The binder covers a mostly helical surface on a bacterial nucleotidyltransferase domain-containing protein. Aromatic side chains and a methionine lie among acidic residues along the helical stretch, and nearby strands and loops complete the patch.

Target sequence: MMEKPSDVINEFIWEVKSQLGSHIQQIVLFGSYARNDESEGSDIDILLLVDYSDAEIKEIQYSIYDVAFELEMATGKDISPVIINIEQFRYWKDTLPFYRNIKREGVVLHDTKGV

The binder is a 126-residue nanobody, numbered sequentially along its chain rather than by an antibody scheme.

Starting sequence: QVQLQESGGGLVQAGGSLTLSCAVSGLTISRYVMGWFRQAPGKEREFVAAIIRSGRSAYYTDSVKGRFTISRDNAKNTVFLQMNSLKPEDTAVYYCAATQGGPRKMLIRSDGYIYWGQGTQVTVSS

A model of the two together, with the target as the first chain:
């Protein structure tokens, strides 16, 4: 049984990387967990930046939602994944309010640049 | 020509059990999240249960947890709702529904579902 939010997040990351492989370019924690102001019942907001087109995202998104669902049922932690094309995110990150908030507050959990 | 046909409803005494079935034609349920909703007279349709495409995990509204079990048989293209320890407040028309998927917040809402059955009446007498 996973006891901590970080364990649940790591399991989610492992599973989505297992399913999508190198198509996952970056994984970013955002929202209340990234700001350290979460409460009981807060969603764990995770951005998946992928190299899939919007049409391809529509095909694969259901498998990612199923991973989040299974982890929520097993752990009680509500994982809210958001999947965005990485070039689209880079293009809009200083313009669209949602993307700017992620740029400002996000915590990178995984990056294919590897350091 | 998608059809979801519920069956198995009826009159049952409080404390009793019923099994609802939802036979699906025109789509392959293995590609869909399946759900059950219910509607009592004068009330809005409310979420009861949902089961993900693999069948490994399900979510239930609080009032039915521990009493109801949703299951699926993808080979038979059929979804089930086992209802135990029935109470008068479970009296409603029960609807089967299907959607391609989404976050849990969408799966508990009726507007998150694309295909609907006609409903089967469940009446629980005291």
């Amino acid at each position: 049984m996973m006891e901590k939010p970080s364990d649940v997040i790591n399991e989610f990351i492992w599973e989505v990387k297992s399913q999508l492989g190198s198509h996952i370019q970056q994984i970013v924690l955002f929202g209340s967990y990234a700001r350290n102001d979460e409460s009981e019942g807060s969603d764990i907001d995770i951005l998946l930046l992928v190299d899939y087109s919007d049409a391809e995202i529509k095909e694969i998104q259901y498998s990612i939602y199923d991973v989040a669902f299974e982890l929520e049922m097993a752990t009680g932690k509500d994982i809210s994944p958001v999947i965005i094309n990485i070039e689209q995110f880079r293009y809009w990150k200083d313009t669209l309010p949602f993307y700017r908030n992620i740029k400002r507050e996000g915590v990178v959990l995984h990056d294919t640049k590897g350091v | 020509q998608v059809q979801l046909q519920e069956s198995g409803g009826g009159l049952v005494q409080a404390g009793g059990s019923l099994t609802l079935s939802c036979a699906v034609s025109g789509l392959t349920i293995s590609r869909y999240v399946m759900g059950w909703f219910r509607q009592a007279p004068g009330k809005e349709r409310e979420f009861v249960a949902a089961i993900i495409r693999s069948g490994r995990s399900a979510y239930y509204t609080d009032s039915v947890k521990g009493r109801f079990t949703i299951s699926r048989d993808n080979a038979k293209n059929t979804v089930f709702l086992q209802m135990n320890s029935l109470k008068p407040e479970d009296t409603a028309v029960y609807y089967c529904a299907a959607t391609q998927g989404g976050p849990r917040k969408m799966l508990i809402r009726s507007d998150g579902y694309i295909y609907w059955g006609q409903g089967t009446q469940v009446t629980v007498s005291s």

All structures and binding outcomes here come from computation, not from experiment.

At the start, two binder loops make the contacts. In CDR2, Ile52, Ser57 and Tyr59 gather around target Phe69, while Arg53 and Arg56 form salt bridges with target Asp66 and Glu70. In CDR3, Gln100, Pro103 and Leu107 rest on target Tyr62, Tyr65 and Phe69, respectively. Binder Arg104 pairs with target Glu72 and Asp78, and binder Lys105 with target Asp43. Every edit below is made in the binder.

What does Q100R do in CDR3?

Result: Predicted binding is stronger than for the starting design. Gln100 lies against target Tyr62, and arginine keeps that contact while adding a salt bridge to target Glu59. Its long, positively charged side chain seems well suited to serving both the ring and the acid. The edit is carried forward.

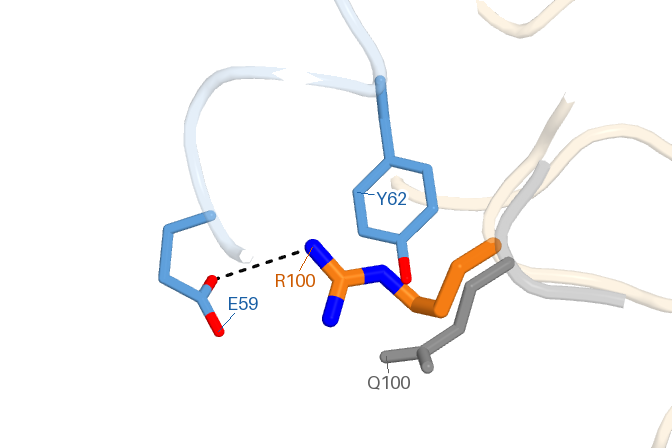
Q100R beside target Glu59 and Tyr62, with the old side chain gray, the new one orange and target residues blue. The close-ups each come from a single predicted structure, whose polar contacts are dashed; the text goes by what most predictions agree on, which may be fewer bonds.

How does S110E+G112A, further along CDR3, fare?

Result: This variant scores above the best design so far, and both edits are kept. Neither position touches the target steadily, before or after, so the contacts do not explain the gain. An effect on loop shape is possible, but neither edit can be credited alone.

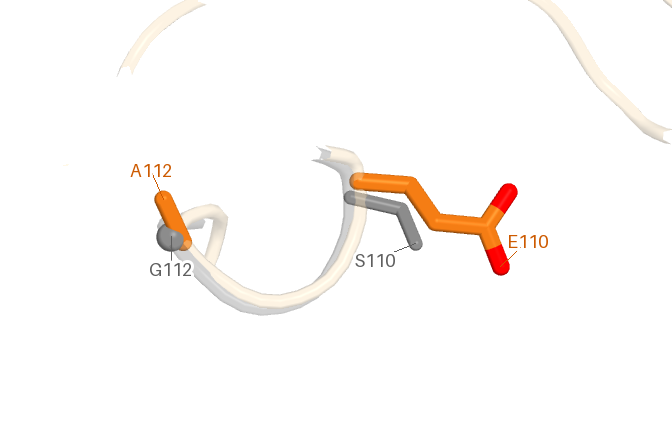
S110E+G112A, with no target residue close enough to be drawn.

What happens with I52G in CDR2?

Result: The edit is predicted to weaken binding greatly. Ile52 sits against target Asp66 and Phe69, whereas glycine only grazes Phe69. Binder Ser54 and Ser57 gain hydrogen bonds to target Glu70, but binder Arg104 loses its contact with Phe69. The new polar bonds apparently cannot replace the nonpolar cover over that ring, and the edit is dropped.

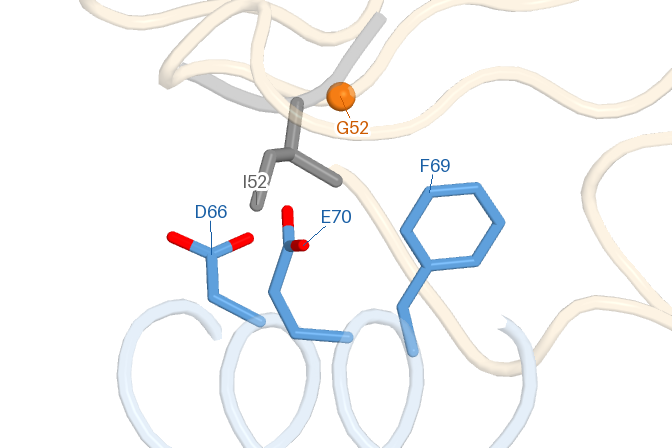
I52G near target Asp66, Phe69 and Glu70.

What comes of R53L+R56K in CDR2?

Result: Predicted binding is far weaker, and the pair is set aside. Beforehand, Arg53 lies on target Tyr62 and pairs with Asp66, while Arg56 pairs with target Glu70. The variant cannot be placed reliably on the target, so its contacts are unknown. Leucine removes one charge and lysine carries the other on a shorter side chain, and either change could matter.

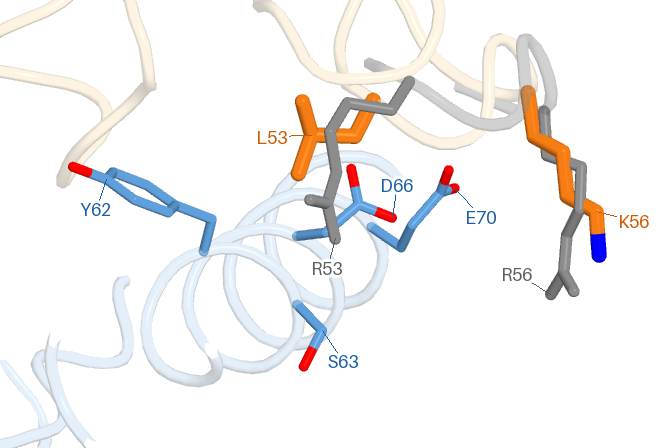
R53L+R56K with target Tyr62, Ser63, Asp66 and Glu70.

How does I52V in CDR2 compare?

Result: It scores far below the best design so far, so isoleucine stays. Valine still meets target Phe69 but no longer reaches Asp66, although binder Ser54 gains a hydrogen bond to target Glu70. Valine is just one carbon smaller, which suggests, along with the glycine variant, that this spot needs isoleucine's full length.

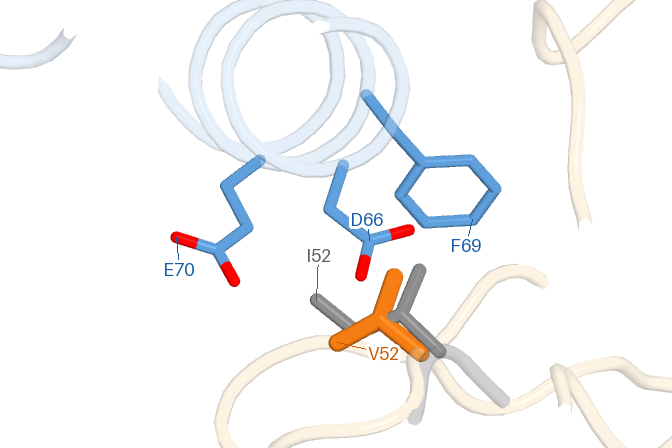
I52V next to target Asp66, Phe69 and Glu70.

What is the effect of P103L in CDR3?

Result: The edit is computed to be favorable and joins the best design so far. Proline contacts target Tyr65, while leucine spans both Tyr65 and Pro81 on a neighboring strand. Elsewhere, binder Arg53 gains a hydrogen bond to target Ser63, and the salt bridge from binder Arg104 to target Asp78, which had lapsed, returns. Wider nonpolar contact may help, as may freeing the backbone from proline's ring.

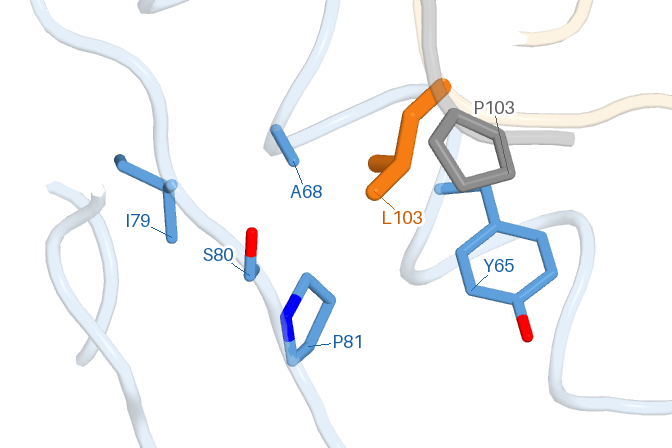
P103L among target Tyr65, Ala68, Ile79, Ser80 and Pro81.

Where does R56F in CDR2 lead?

Result: Binding is predicted to be much weaker, and the edit is not kept. Arg56 lies along target Glu70 and forms a salt bridge with it, but phenylalanine finds no lasting contact. Binder Arg53 also loses target Ser63, and binder Arg104 loses target Met73. An uncharged ring is probably a poor partner for this carboxylate.

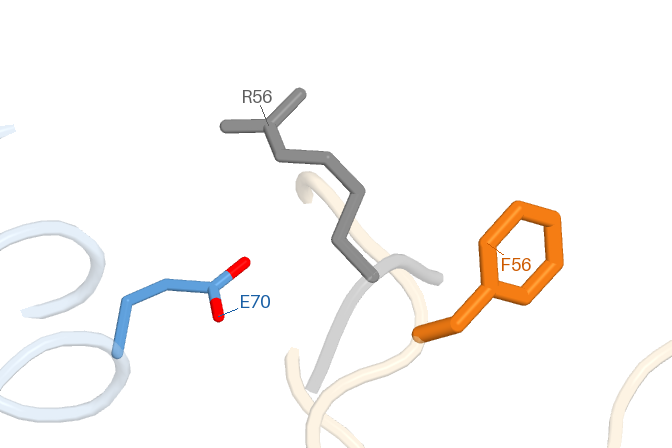
R56F beside target Glu70.

What about R53L+S57G in CDR2?

Result: The pair is computed to be strongly unfavorable and is dropped. Leu53 touches target Tyr62 and Asp66, with a backbone hydrogen bond to the latter, but gives up arginine's salt bridge and its bond to target Ser63. Gly57 only brushes target Phe69, where serine fits against both Phe69 and Glu70. Lost charge pairing and lost packing are both plausible causes.

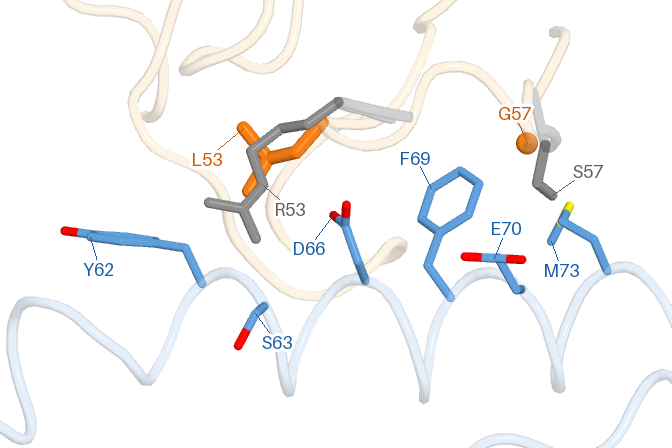
R53L+S57G with target Tyr62, Ser63, Asp66, Phe69, Glu70 and Met73.

How does S57Q in CDR2 turn out?

Result: This variant scores far below the best design so far and is discarded. Glutamine keeps serine's contacts with target Phe69 and Glu70 and adds Met73. However, binder Arg56 no longer lies snugly along Glu70, and binder Arg53 trades its hydrogen bond to target Ser63 for one to the Tyr62 backbone. The larger side chain may push its neighbors out of place.

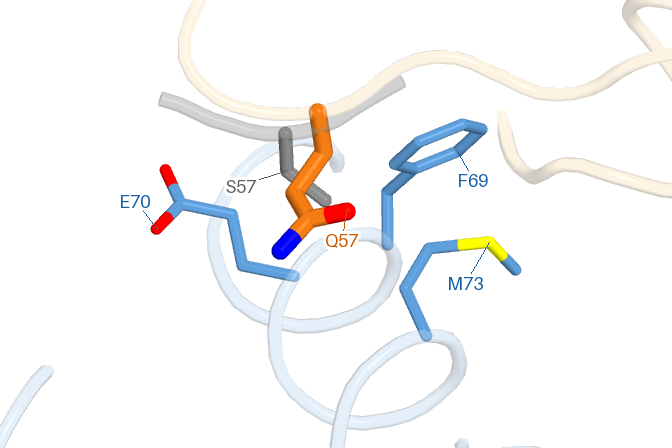
S57Q near target Phe69, Glu70 and Met73.

What does G102N+R104K do in CDR3?

Result: It is predicted to weaken binding sharply, so neither edit is retained. Gly102 originally just skims target Tyr65, while Arg104 stretches over target Phe69, Glu72 and Met73 and pairs with Glu72 and Asp78. No dependable bound arrangement emerges for the variant. Asparagine might strain the loop, or lysine might struggle to serve two acids, but the effects cannot be separated.

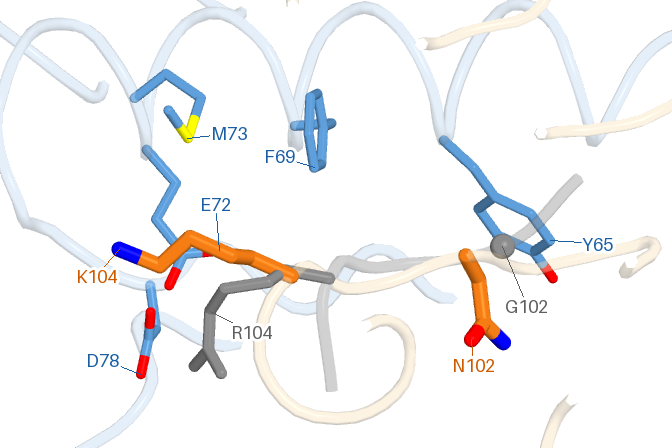
G102N+R104K with target Tyr65, Phe69, Glu72, Met73 and Asp78.

How does G101R+L103F in CDR3 fare?

Result: Predicted binding is far weaker, and the best design so far stands. Before the edits, Gly101 lightly touches target Tyr62, and Leu103 rests on target Tyr65 and Pro81. The variant's position on the target is too uncertain to describe contacts. Both edits add bulk, so crowding is a reasonable guess.

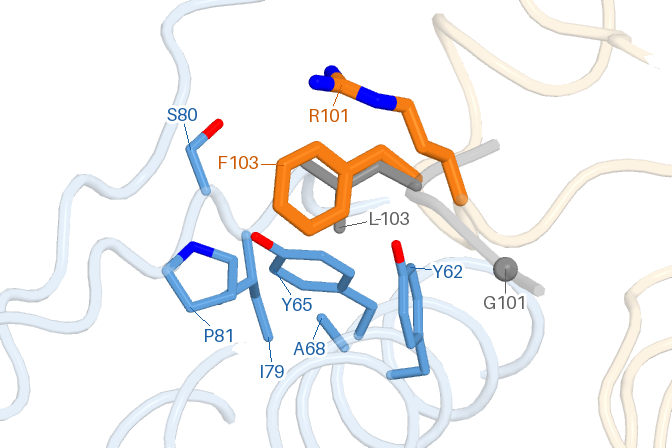
G101R+L103F with target Tyr62, Tyr65, Ala68, Ile79, Ser80 and Pro81.

What happens with S57N in CDR2?

Result: The edit is computed to be highly unfavorable, and serine remains. Like glutamine, asparagine adds target Met73 to the Phe69 and Glu70 contacts. Meanwhile, binder Ile52 shifts from target Asp66 to Glu70, and binder Arg56 loses its close fit against Glu70. Both amides seem too large for this spot, even though they touch more of the target.

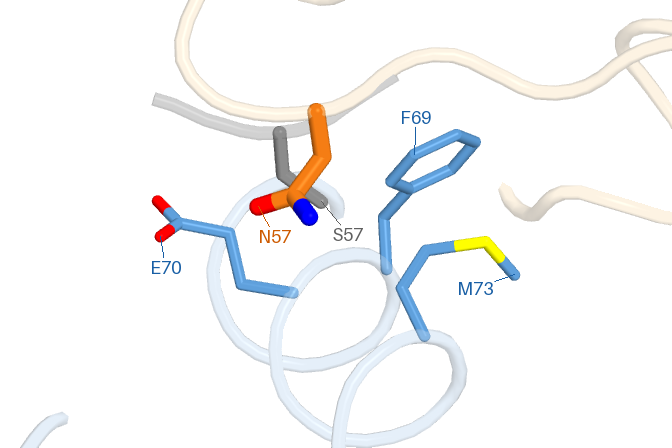
S57N beside target Phe69, Glu70 and Met73.

What comes of A58L+L103F, with one edit in each loop?

Result: It scores below the best design so far and is not adopted. In CDR2, Ala58 grazes target Phe69 and Met73, and leucine grazes only Met73. In CDR3, Phe103 adds target Ser80 to the Tyr65 and Pro81 contacts. Binder Ile52 loses target Asp66, and binder Arg56 loses packing against target Glu70. The extra bulk may reseat the binder, though neither edit can be singled out.

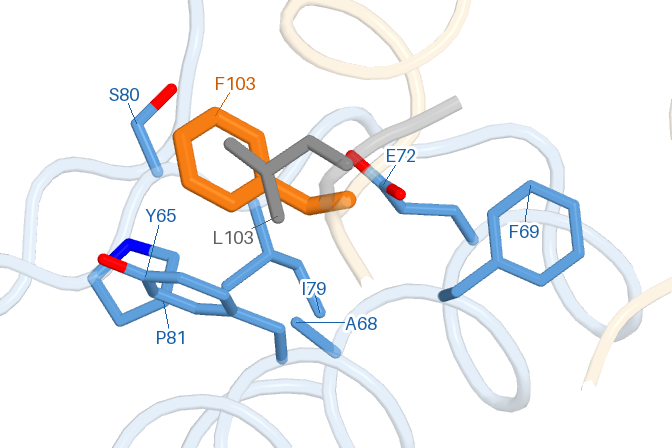
L103F among target Tyr65, Ala68, Phe69, Glu72, Ile79, Ser80 and Pro81.

How does L103V in CDR3 compare?

Result: Predicted binding is about the same, and leucine is retained. Valine reaches the same target residues, Tyr65 and Pro81, so a smaller branched side chain seems sufficient here. The hydrogen bond from binder Arg53 to target Ser63 also disappears, which suggests that this bond contributes little.

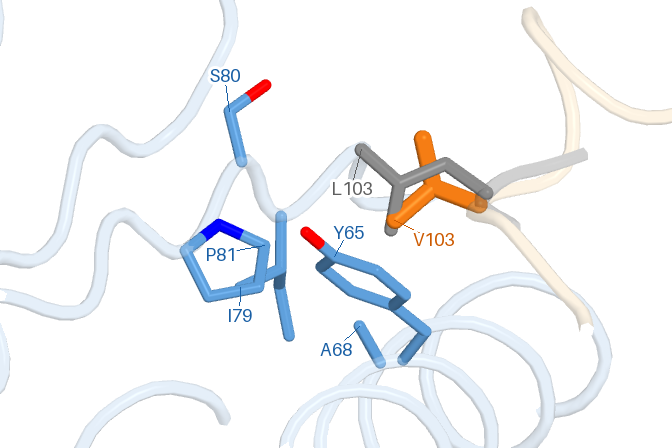
L103V near target Tyr65, Ala68, Ile79, Ser80 and Pro81.

What is the effect of R104Y in CDR3?

Result: The edit is predicted to weaken binding and is left behind. Tyrosine covers target Phe69, Glu72 and Met73 as arginine does, but it cannot form the salt bridges to Glu72 and Asp78. With the packing preserved, the missing charge is the likeliest cost.

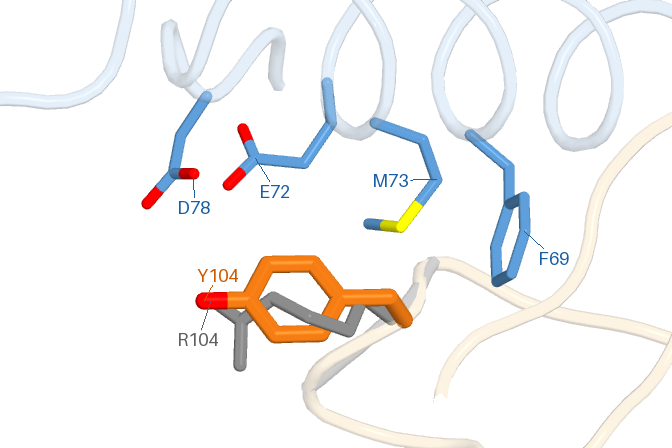
R104Y with target Phe69, Glu72, Met73 and Asp78.

Where does R53S+R56Y in CDR2 lead?

Result: The variant scores far below the best design so far, so both arginines stay. Ser53 offers target Asp66 a hydrogen bond in place of a salt bridge and loses Tyr62 and Ser63. Tyr56 scarcely reaches target Glu70, arginine's salt-bridge partner. Hydroxyl groups appear to be poor substitutes for positive charges here, although each edit's share is unknown.

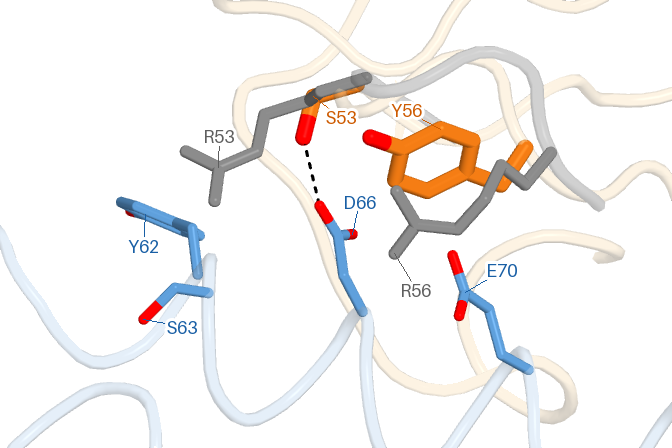
R53S+R56Y with target Tyr62, Ser63, Asp66 and Glu70.

What about G102S in CDR3?

Result: Predicted binding is much weaker, and glycine stays. Both residues make only glancing contact with target Tyr65, and the sole loss is the seemingly dispensable bond from binder Arg53 to target Ser63. The contacts therefore do not explain the drop. The loop may need a backbone shape that glycine adopts most easily, which would also fit the variant carrying G102N.

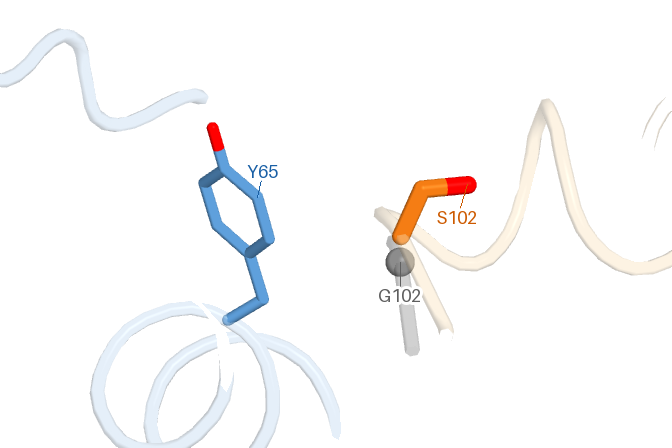
G102S beside target Tyr65.

How does L103V+R104Y in CDR3 turn out?

Result: The combination is computed to be strongly unfavorable and is dropped. Val103 now only brushes target Tyr65, Pro81 and nearby residues. Tyr104 keeps arginine's packing and gains a backbone hydrogen bond to target Glu72, but both salt bridges are gone. Since L103V alone is neutral and R104Y alone costs less, valine may be adequate only while Arg104 anchors the loop.

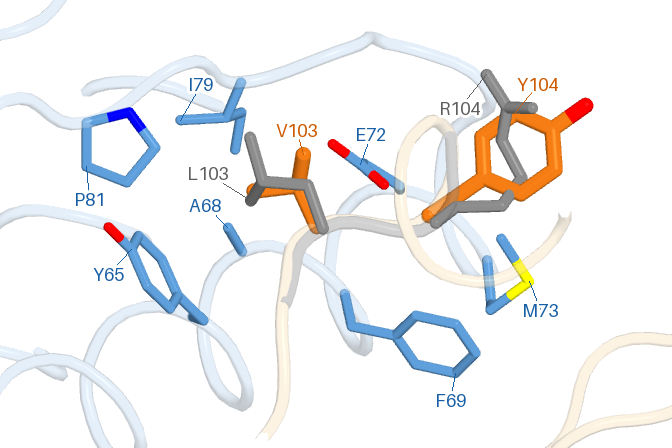
L103V+R104Y with target Tyr65, Ala68, Phe69, Glu72, Met73, Ile79 and Pro81.

The best design overall carries Q100R+P103L+S110E+G112A. Its predicted binding is far stronger than that of the starting design, and its interface is modelled with confidence.

Final sequence: QVQLQESGGGLVQAGGSLTLSCAVSGLTISRYVMGWFRQAPGKEREFVAAIIRSGRSAYYTDSVKGRFTISRDNAKNTVFLQMNSLKPEDTAVYYCAATRGGLRKMLIREDAYIYWGQGTQVTVSS

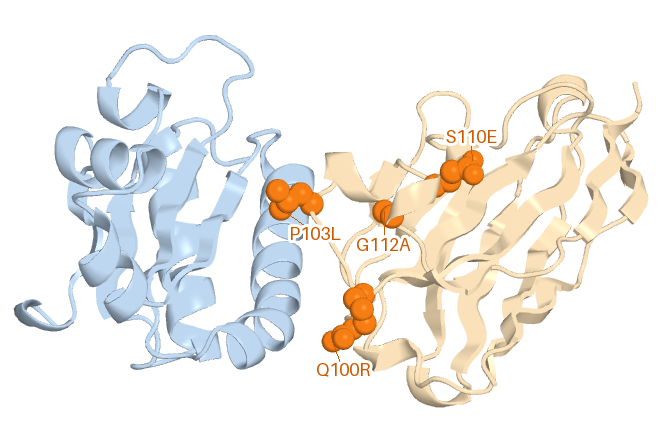
The whole final complex, with the target pale blue, the binder pale orange and side chains that differ from the start as orange spheres.

For this target, the predictions favor a close-fitting, largely nonpolar center surrounded by positive charge. At the center, binder Ile52 and the small Ser57 fit against target Phe69, alongside binder Tyr59 and Leu107, which were never varied. Leucine at binder position 103 covers target Tyr65 and Pro81, and valine does about as well when Arg104 is present.

Around that center, the favored side chain is arginine: binder Arg53 for target Asp66, Arg56 for Glu70, Arg100 for Glu59, and Arg104 for Glu72 and Asp78. The evidence at 53 comes only from paired edits, and binder Lys105, which meets target Asp43, is untested. Binder Glu110 and Ala112 are favored as a pair, without steady contact of their own.

The predictions argue against shortening Ile52, putting a larger amide at 57, exchanging Arg56 or Arg104 for an aromatic residue, or replacing Gly102. Added bulk at 58, 101 and 103 is also suspect, though it fares poorly only in paired edits that leave the cause open. Extra contacts are not enough to improve predicted binding when they come at the expense of the central fit or the salt bridges around it.